The target is pre-mRNA-splicing factor PRP46 from Agaricomycetes incertae sedis.

Target sequence: MRTKAQIHVLAGHTGTVADVKCQESDPQVITGSMDSTVRLWDLAAGKTMTTLTHHKKSVRALAVHPTEFSFASGSAGGNNIKKWKCPEGMFVHNFSGHDAIVNTLSVNAEGVLFSGGDNGTISLWDYKTGLPFQNMEDIPQPGSLDAEAGVFCSTFDQTGTRLITGGADKTIKIYAEQTQ

Starting minibinder: GNSRNSSDRWSKVDEVAASRMGDKARLTIIRKDGSVETREVDLGADKLTDKELVKKGLEVAKEIVNAQ

Folding the sequences together gives this model.
Amino acid sequence: MRTKAQIHVLAGHTGTVADVKCQESDPQVITGSMDSTVRLWDLAAGKTMTTLTHHKKSVRALAVHPTEFSFASGSAGGNNIKKWKCPEGMFVHNFSGHDAIVNTLSVNAEGVLFSGGDNGTISLWDYKTGLPFQNMEDIPQPGSLDAEAGVFCSTFDQTGTRLITGGADKTIKIYAEQTQ
Amino acid sequence: GNSRNSSDRWSKVDEVAASRMGDKARLTIIRKDGSVETREVDLGADKLTDKELVKKGLEVAKEIVNAQ
């Protein structure tokens, strides 16, 4: 049965799409690209509604807030992590201080933003204020190659109290919010 | 816990190593208390890159965490 042929070609990026996020509200699709842009898509029309050109380097990471109509995008260089308001893509503020190529972002409903760097550095942020509250390093498994230090994927669990990360050293780490 | 990080809100509690075992991934779960558990997960027919393997393992780890 071919009932699943609901394919839209979302053409417009001039470089590889590095991350795609979907949500139920508008914009239903958000993309980040090696062309240094973020695009907000009108999925019904199959067209770009808004192109965000503020990043100077490849946009590798996106995080959609689960209840607030906003998202964050991650790139490299100065002001490499930015918060945007849906649906129109209005810039809100930067998350400043993670001096790395940002490979992955995740945000929970409580407003904790996680950023994972290509160099294995990690930052945690207050999503509303954009201020960092913790920095960490993802230590590779003993015997890993030095080039395998990066963090490249992440997610929060259903409750938002566990953060799960995947590293280039083929390990997955689980972090928990301290209760005392 | 590590006293050097006593002001930290978040700390590592568990670790999972992912390895490819033919058509399956083996996930070796090392918990904070030192206990070790293994799981095997079907990967399907397609050959996964190391990144894809870790992403698959991350989703399985998420399911394990959500189930507790």

All structures and binding changes here are computational predictions, not measurements.

The first design mutates the binder's arginine 9 to histidine and leucine 58 to asparagine, making it a far poorer predicted binder. Arg9 forms a salt bridge with the target's Glu177, while the helical Leu58 nestles against target residues 153 to 155, Ile164 and Thr165. Neither replacement holds a steady contact, and the binder docks differently. Lost charge, lost nonpolar surface or both could be responsible.

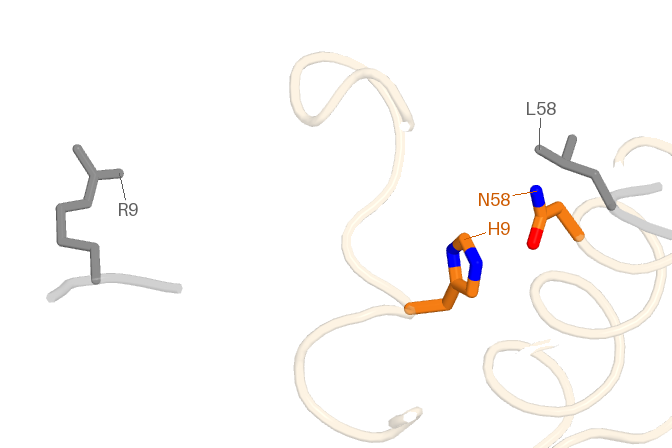
Arginine 9 to histidine and leucine 58 to asparagine, with old side chains gray, new ones orange, and no target residue (blue in other close-ups) near enough to draw. Each close-up shows one of several predicted models, with close polar atoms joined by dashes; the text counts only contacts that most of the models share.

Glutamate 15 to glutamine with asparagine 66 to phenylalanine produces much weaker predicted binding. Gln15 only grazes the target's Lys173, against which Glu15 rests. Phe66 gives up a hydrogen bond to the target's Gln158 backbone and lies against Asp157, Arg162, Ile164 and Ile174. The ring may crowd its binder neighbors, since Lys62 and Val65 both lose contacts.

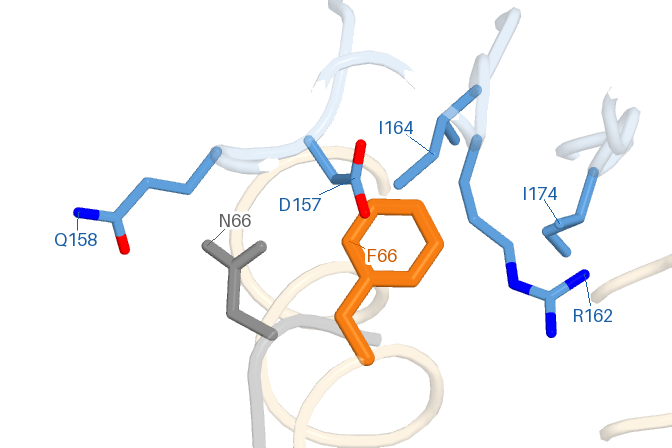
Asparagine 66 to phenylalanine, with target Asp157, Gln158, Arg162, Ile164 and Ile174.

With alanine 18 to isoleucine and lysine 55 to arginine, the binder is modelled as stronger, and this design becomes the running best. Ile18 keeps the backbone hydrogen bond to the target's Lys170 and adds nonpolar contact with Ile172. Arg55 touches the target's Cys153, as lysine does. The added packing is the likelier explanation, though neither mutation is tested alone.

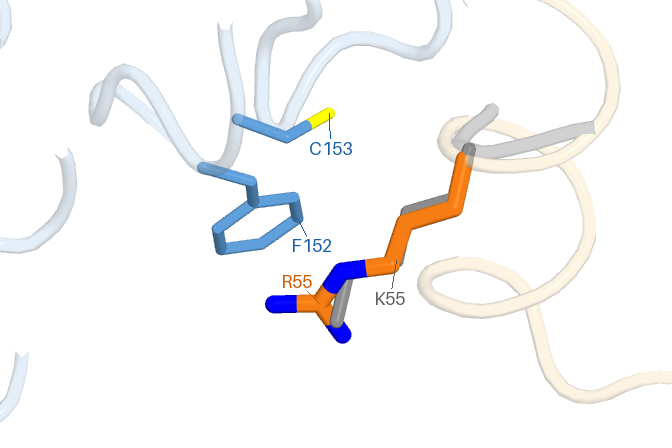
Lysine 55 to arginine, with target Phe152 and Cys153.

Aspartate 8 to arginine with aspartate 14 to alanine leaves predicted binding about where it was. Arg8 leaves the target's Gln134 for a salt bridge with Asp126 and contact with Phe133, while the binder's Arg9 loses its hold on Phe133, Gln134 and Glu177. One arginine seems to compensate for the other. Ala14 preserves the backbone bond to the target's Ile174, which needs no particular side chain.

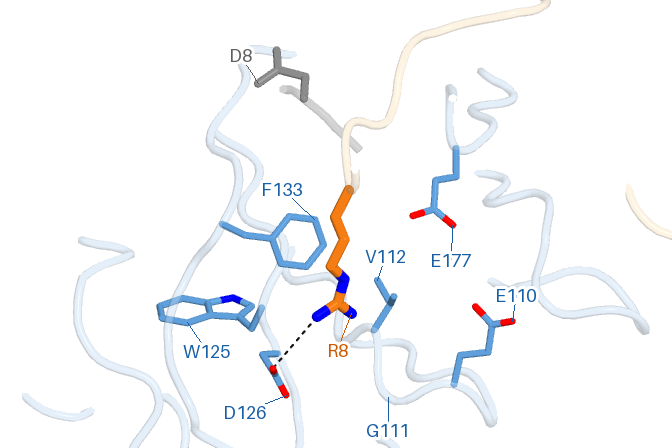
Aspartate 8 to arginine, with target residues including Asp126, Phe133 and Glu177.

Relative to the running best, tryptophan 10 to valine with valine 13 to tyrosine gives a roughly equivalent predicted binder. Trp10 occupies a largely hydrophobic target pocket that includes Val112, Leu124, Phe133, Phe156, Leu163 and Tyr175. Valine packs against only Leu124 and Tyr175. Tyr13 extends its position's reach to the target's Arg162 and Tyr175, perhaps offsetting the emptier pocket.

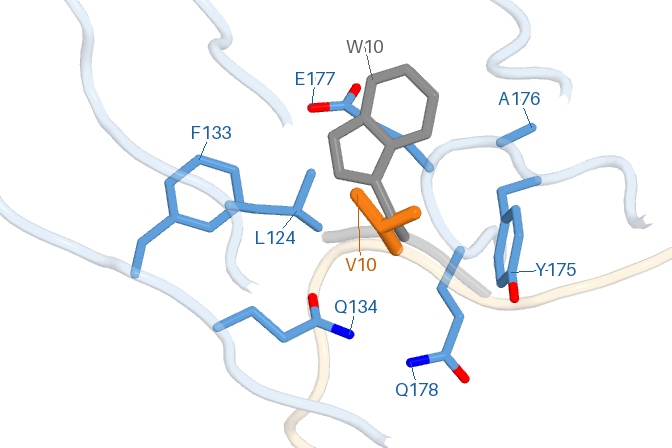
Tryptophan 10 to valine, with target residues including Leu124, Phe133 and Tyr175.

Arginine 4 to glutamate with tryptophan 10 to leucine yields essentially unaltered predicted binding. Glu4 drops a hydrogen bond to the target's Phe133 backbone. Leu10 fills less of the pocket but still meets Leu124 and Leu163, suggesting that a smaller nonpolar group can serve here.

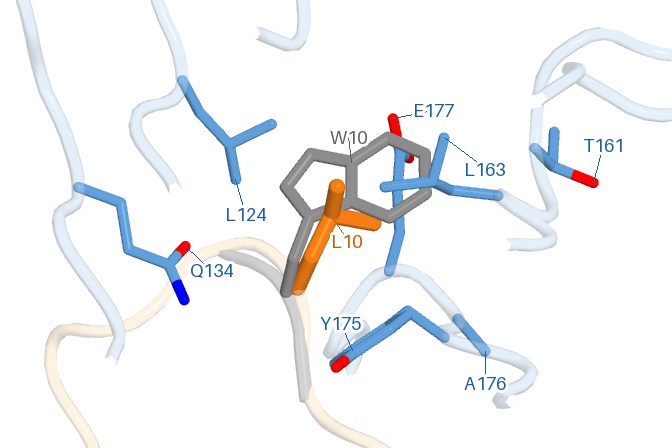
Tryptophan 10 to leucine, with target residues including Leu124, Leu163 and Tyr175.

The design carrying tryptophan 10 to lysine and isoleucine 18 to glutamine is modelled as a far weaker binder. Lys10 abandons most of the pocket for the target's Asp126, Phe133 and Glu110 backbone. Gln18 loses both the bond to the target's Lys170 and the contact with Ile172, bonding to Gln141 instead, and the binder shifts. Charged and polar groups probably suit these nonpolar sites poorly, although their separate costs are unknown.

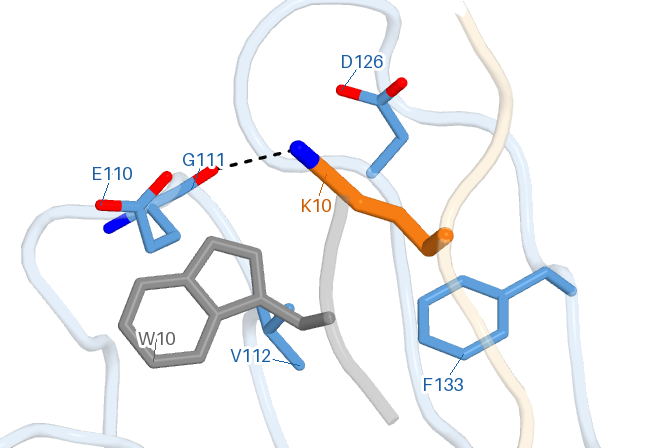
Tryptophan 10 to lysine, with target residues including Glu110, Asp126 and Phe133.

Tryptophan 10 to phenylalanine with alanine 17 to isoleucine is a predicted gain for binding, and both mutations join the running best. Phe10 retains most of the pocket contacts, including the target's Val112, Leu124, Phe156, Leu163 and Tyr175. Ile17 rests against the target's Gln141, which alanine only brushes, and the binder's Glu15 now hydrogen bonds to that glutamine. The benefit could arise at either site.

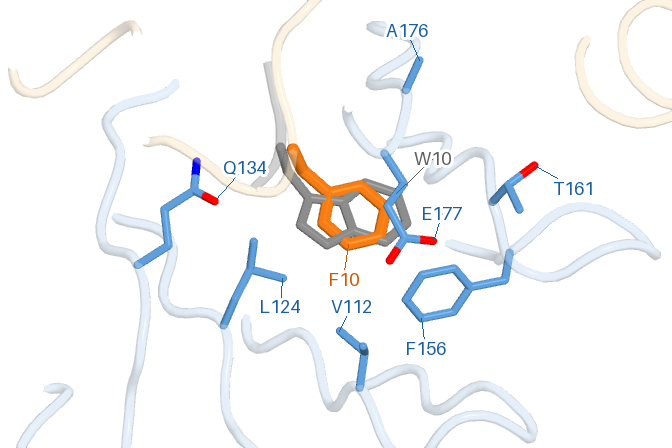
Tryptophan 10 to phenylalanine, with target residues including Val112, Leu124 and Phe156.

Valine 16 to isoleucine with arginine 55 to lysine makes a comparable binder in the model. Ile16 keeps its backbone pairing with the target's Ile172 and also reaches Ile174, without evident reward. Lys55 meets the target's Cys153 much as arginine does.

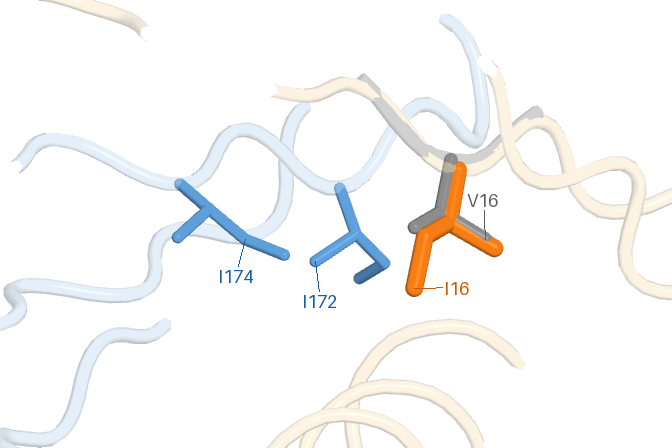
Valine 16 to isoleucine, with target Ile172 and Ile174.

Serine 11 to tryptophan with lysine 12 to glutamine brings no clear change in predicted binding. Trp11 keeps the backbone bond to the target's Ala176 and the contact with Gln178, while Gln12 still lies against Lys173 and Tyr175. Neither the small size at position 11 nor the charge at 12 appears essential.

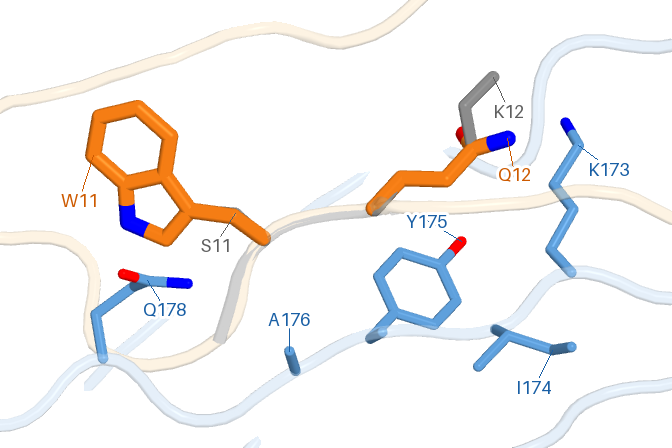
Serine 11 to tryptophan and lysine 12 to glutamine, with target Lys173 through Ala176 and Gln178.

With phenylalanine 10 to leucine and leucine 53 to alanine, the binder is modelled as much weaker. Leu10 no longer reaches the target's Val112, Phe156 or Tyr175, and the binder's Glu15 loses its bond to Gln141. Yet leucine was tolerated in place of tryptophan, and Leu53 scarcely meets the target, so contacts alone do not explain the size of the drop. Leu53 may support the binder's own fold.

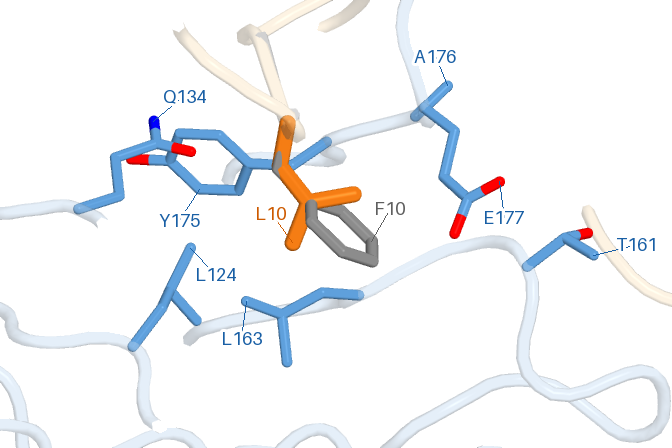
Phenylalanine 10 to leucine, with target residues including Leu124, Leu163 and Tyr175.

Arginine 55 to glycine with glycine 57 to serine is close to neutral for predicted binding. Gly55 all but loses contact with the target's Cys153, and Ser57, like the glycine it replaces, only skims Ile172. The side chain at position 55 therefore seems to contribute little.

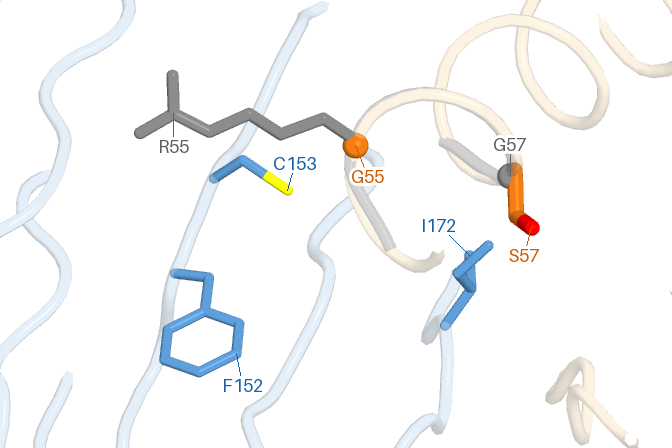
Arginine 55 to glycine and glycine 57 to serine, with target Phe152, Cys153 and Ile172.

Against the running best, arginine 9 to glutamate with leucine 53 to phenylalanine makes a far poorer predicted binder. Neither new residue holds a steady contact, and the binder settles in a different orientation. Glutamate would repel the target's Glu177, which arginine attracts, while a ring at 53 might disturb the fold. Either could account for the loss.

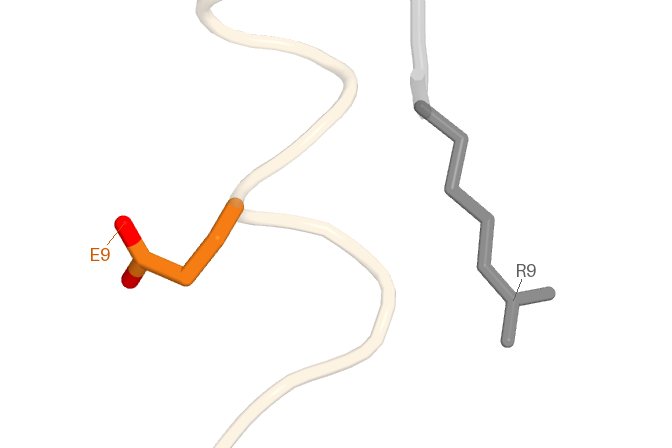
Arginine 9 to glutamate, with no target residue near enough to draw.

Serine 11 to glutamate with isoleucine 18 to valine produces much the same predicted binding. Glu11 preserves the backbone bond to the target's Ala176. Val18 keeps the bond to Lys170 and still touches Ile172, so a shorter branched side chain apparently suffices.

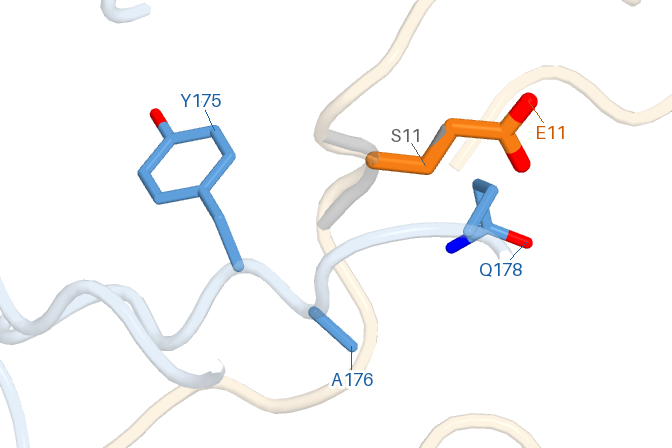
Serine 11 to glutamate, with target Tyr175, Ala176 and Gln178.

The design with lysine 51 to arginine and arginine 55 to glutamine is modelled as hardly different in binding. Arg51 still lies against the target's Phe152 and Gln55 against Cys153, consistent with contacts that need no exact end group.

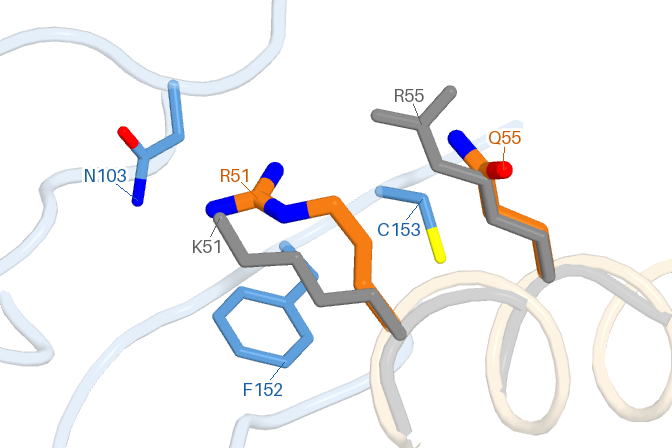
Lysine 51 to arginine and arginine 55 to glutamine, with target Asn103, Phe152 and Cys153.

The best design overall carries tryptophan 10 to phenylalanine, alanine 17 to isoleucine, alanine 18 to isoleucine and lysine 55 to arginine. It is predicted to bind far better than the starting design, through a confidently modelled interface.

Final sequence: GNSRNSSDRFSKVDEVIISRMGDKARLTIIRKDGSVETREVDLGADKLTDKELVRKGLEVAKEIVNAQ

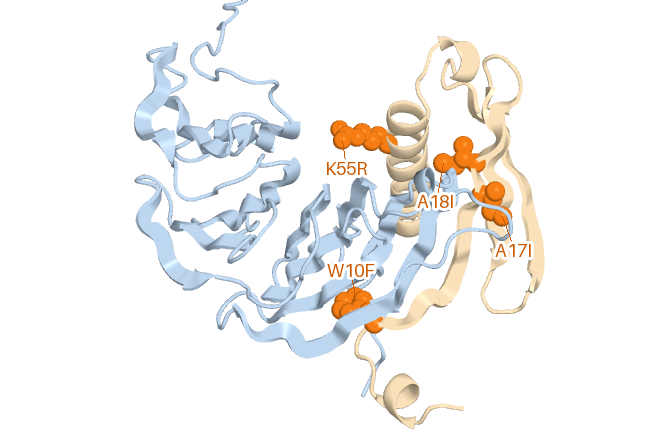
The final complex, with the target pale blue, the binder pale orange and the mutated side chains as orange spheres.

The predictions favor a binder strand, residues 11 to 18, that pairs its backbone with the target's Lys170, Ile172, Ile174 and Ala176. Position 10 needs a nonpolar side chain for the pocket around the target's Leu124, with phenylalanine in the best design. Isoleucine or valine at 18 covers the target's Ile172, and Ile17 and Glu15 engage Gln141. In the preceding loop, the predictions favor an arginine facing the target's acidic residues. On the binder's helix, they favor keeping Leu58 and Val65 for packing, Lys62 and Asn66 for hydrogen bonds, and Leu53, possibly for the fold. Positions 11, 12, 14, 51 and 55 accept the substitutions tried.

The changes to avoid, each seen only alongside a second mutation, are lysine at 10, polar residues at 18 or 58, glutamine at 15, a bulky ring at 66, and replacement of Arg9 or Leu53.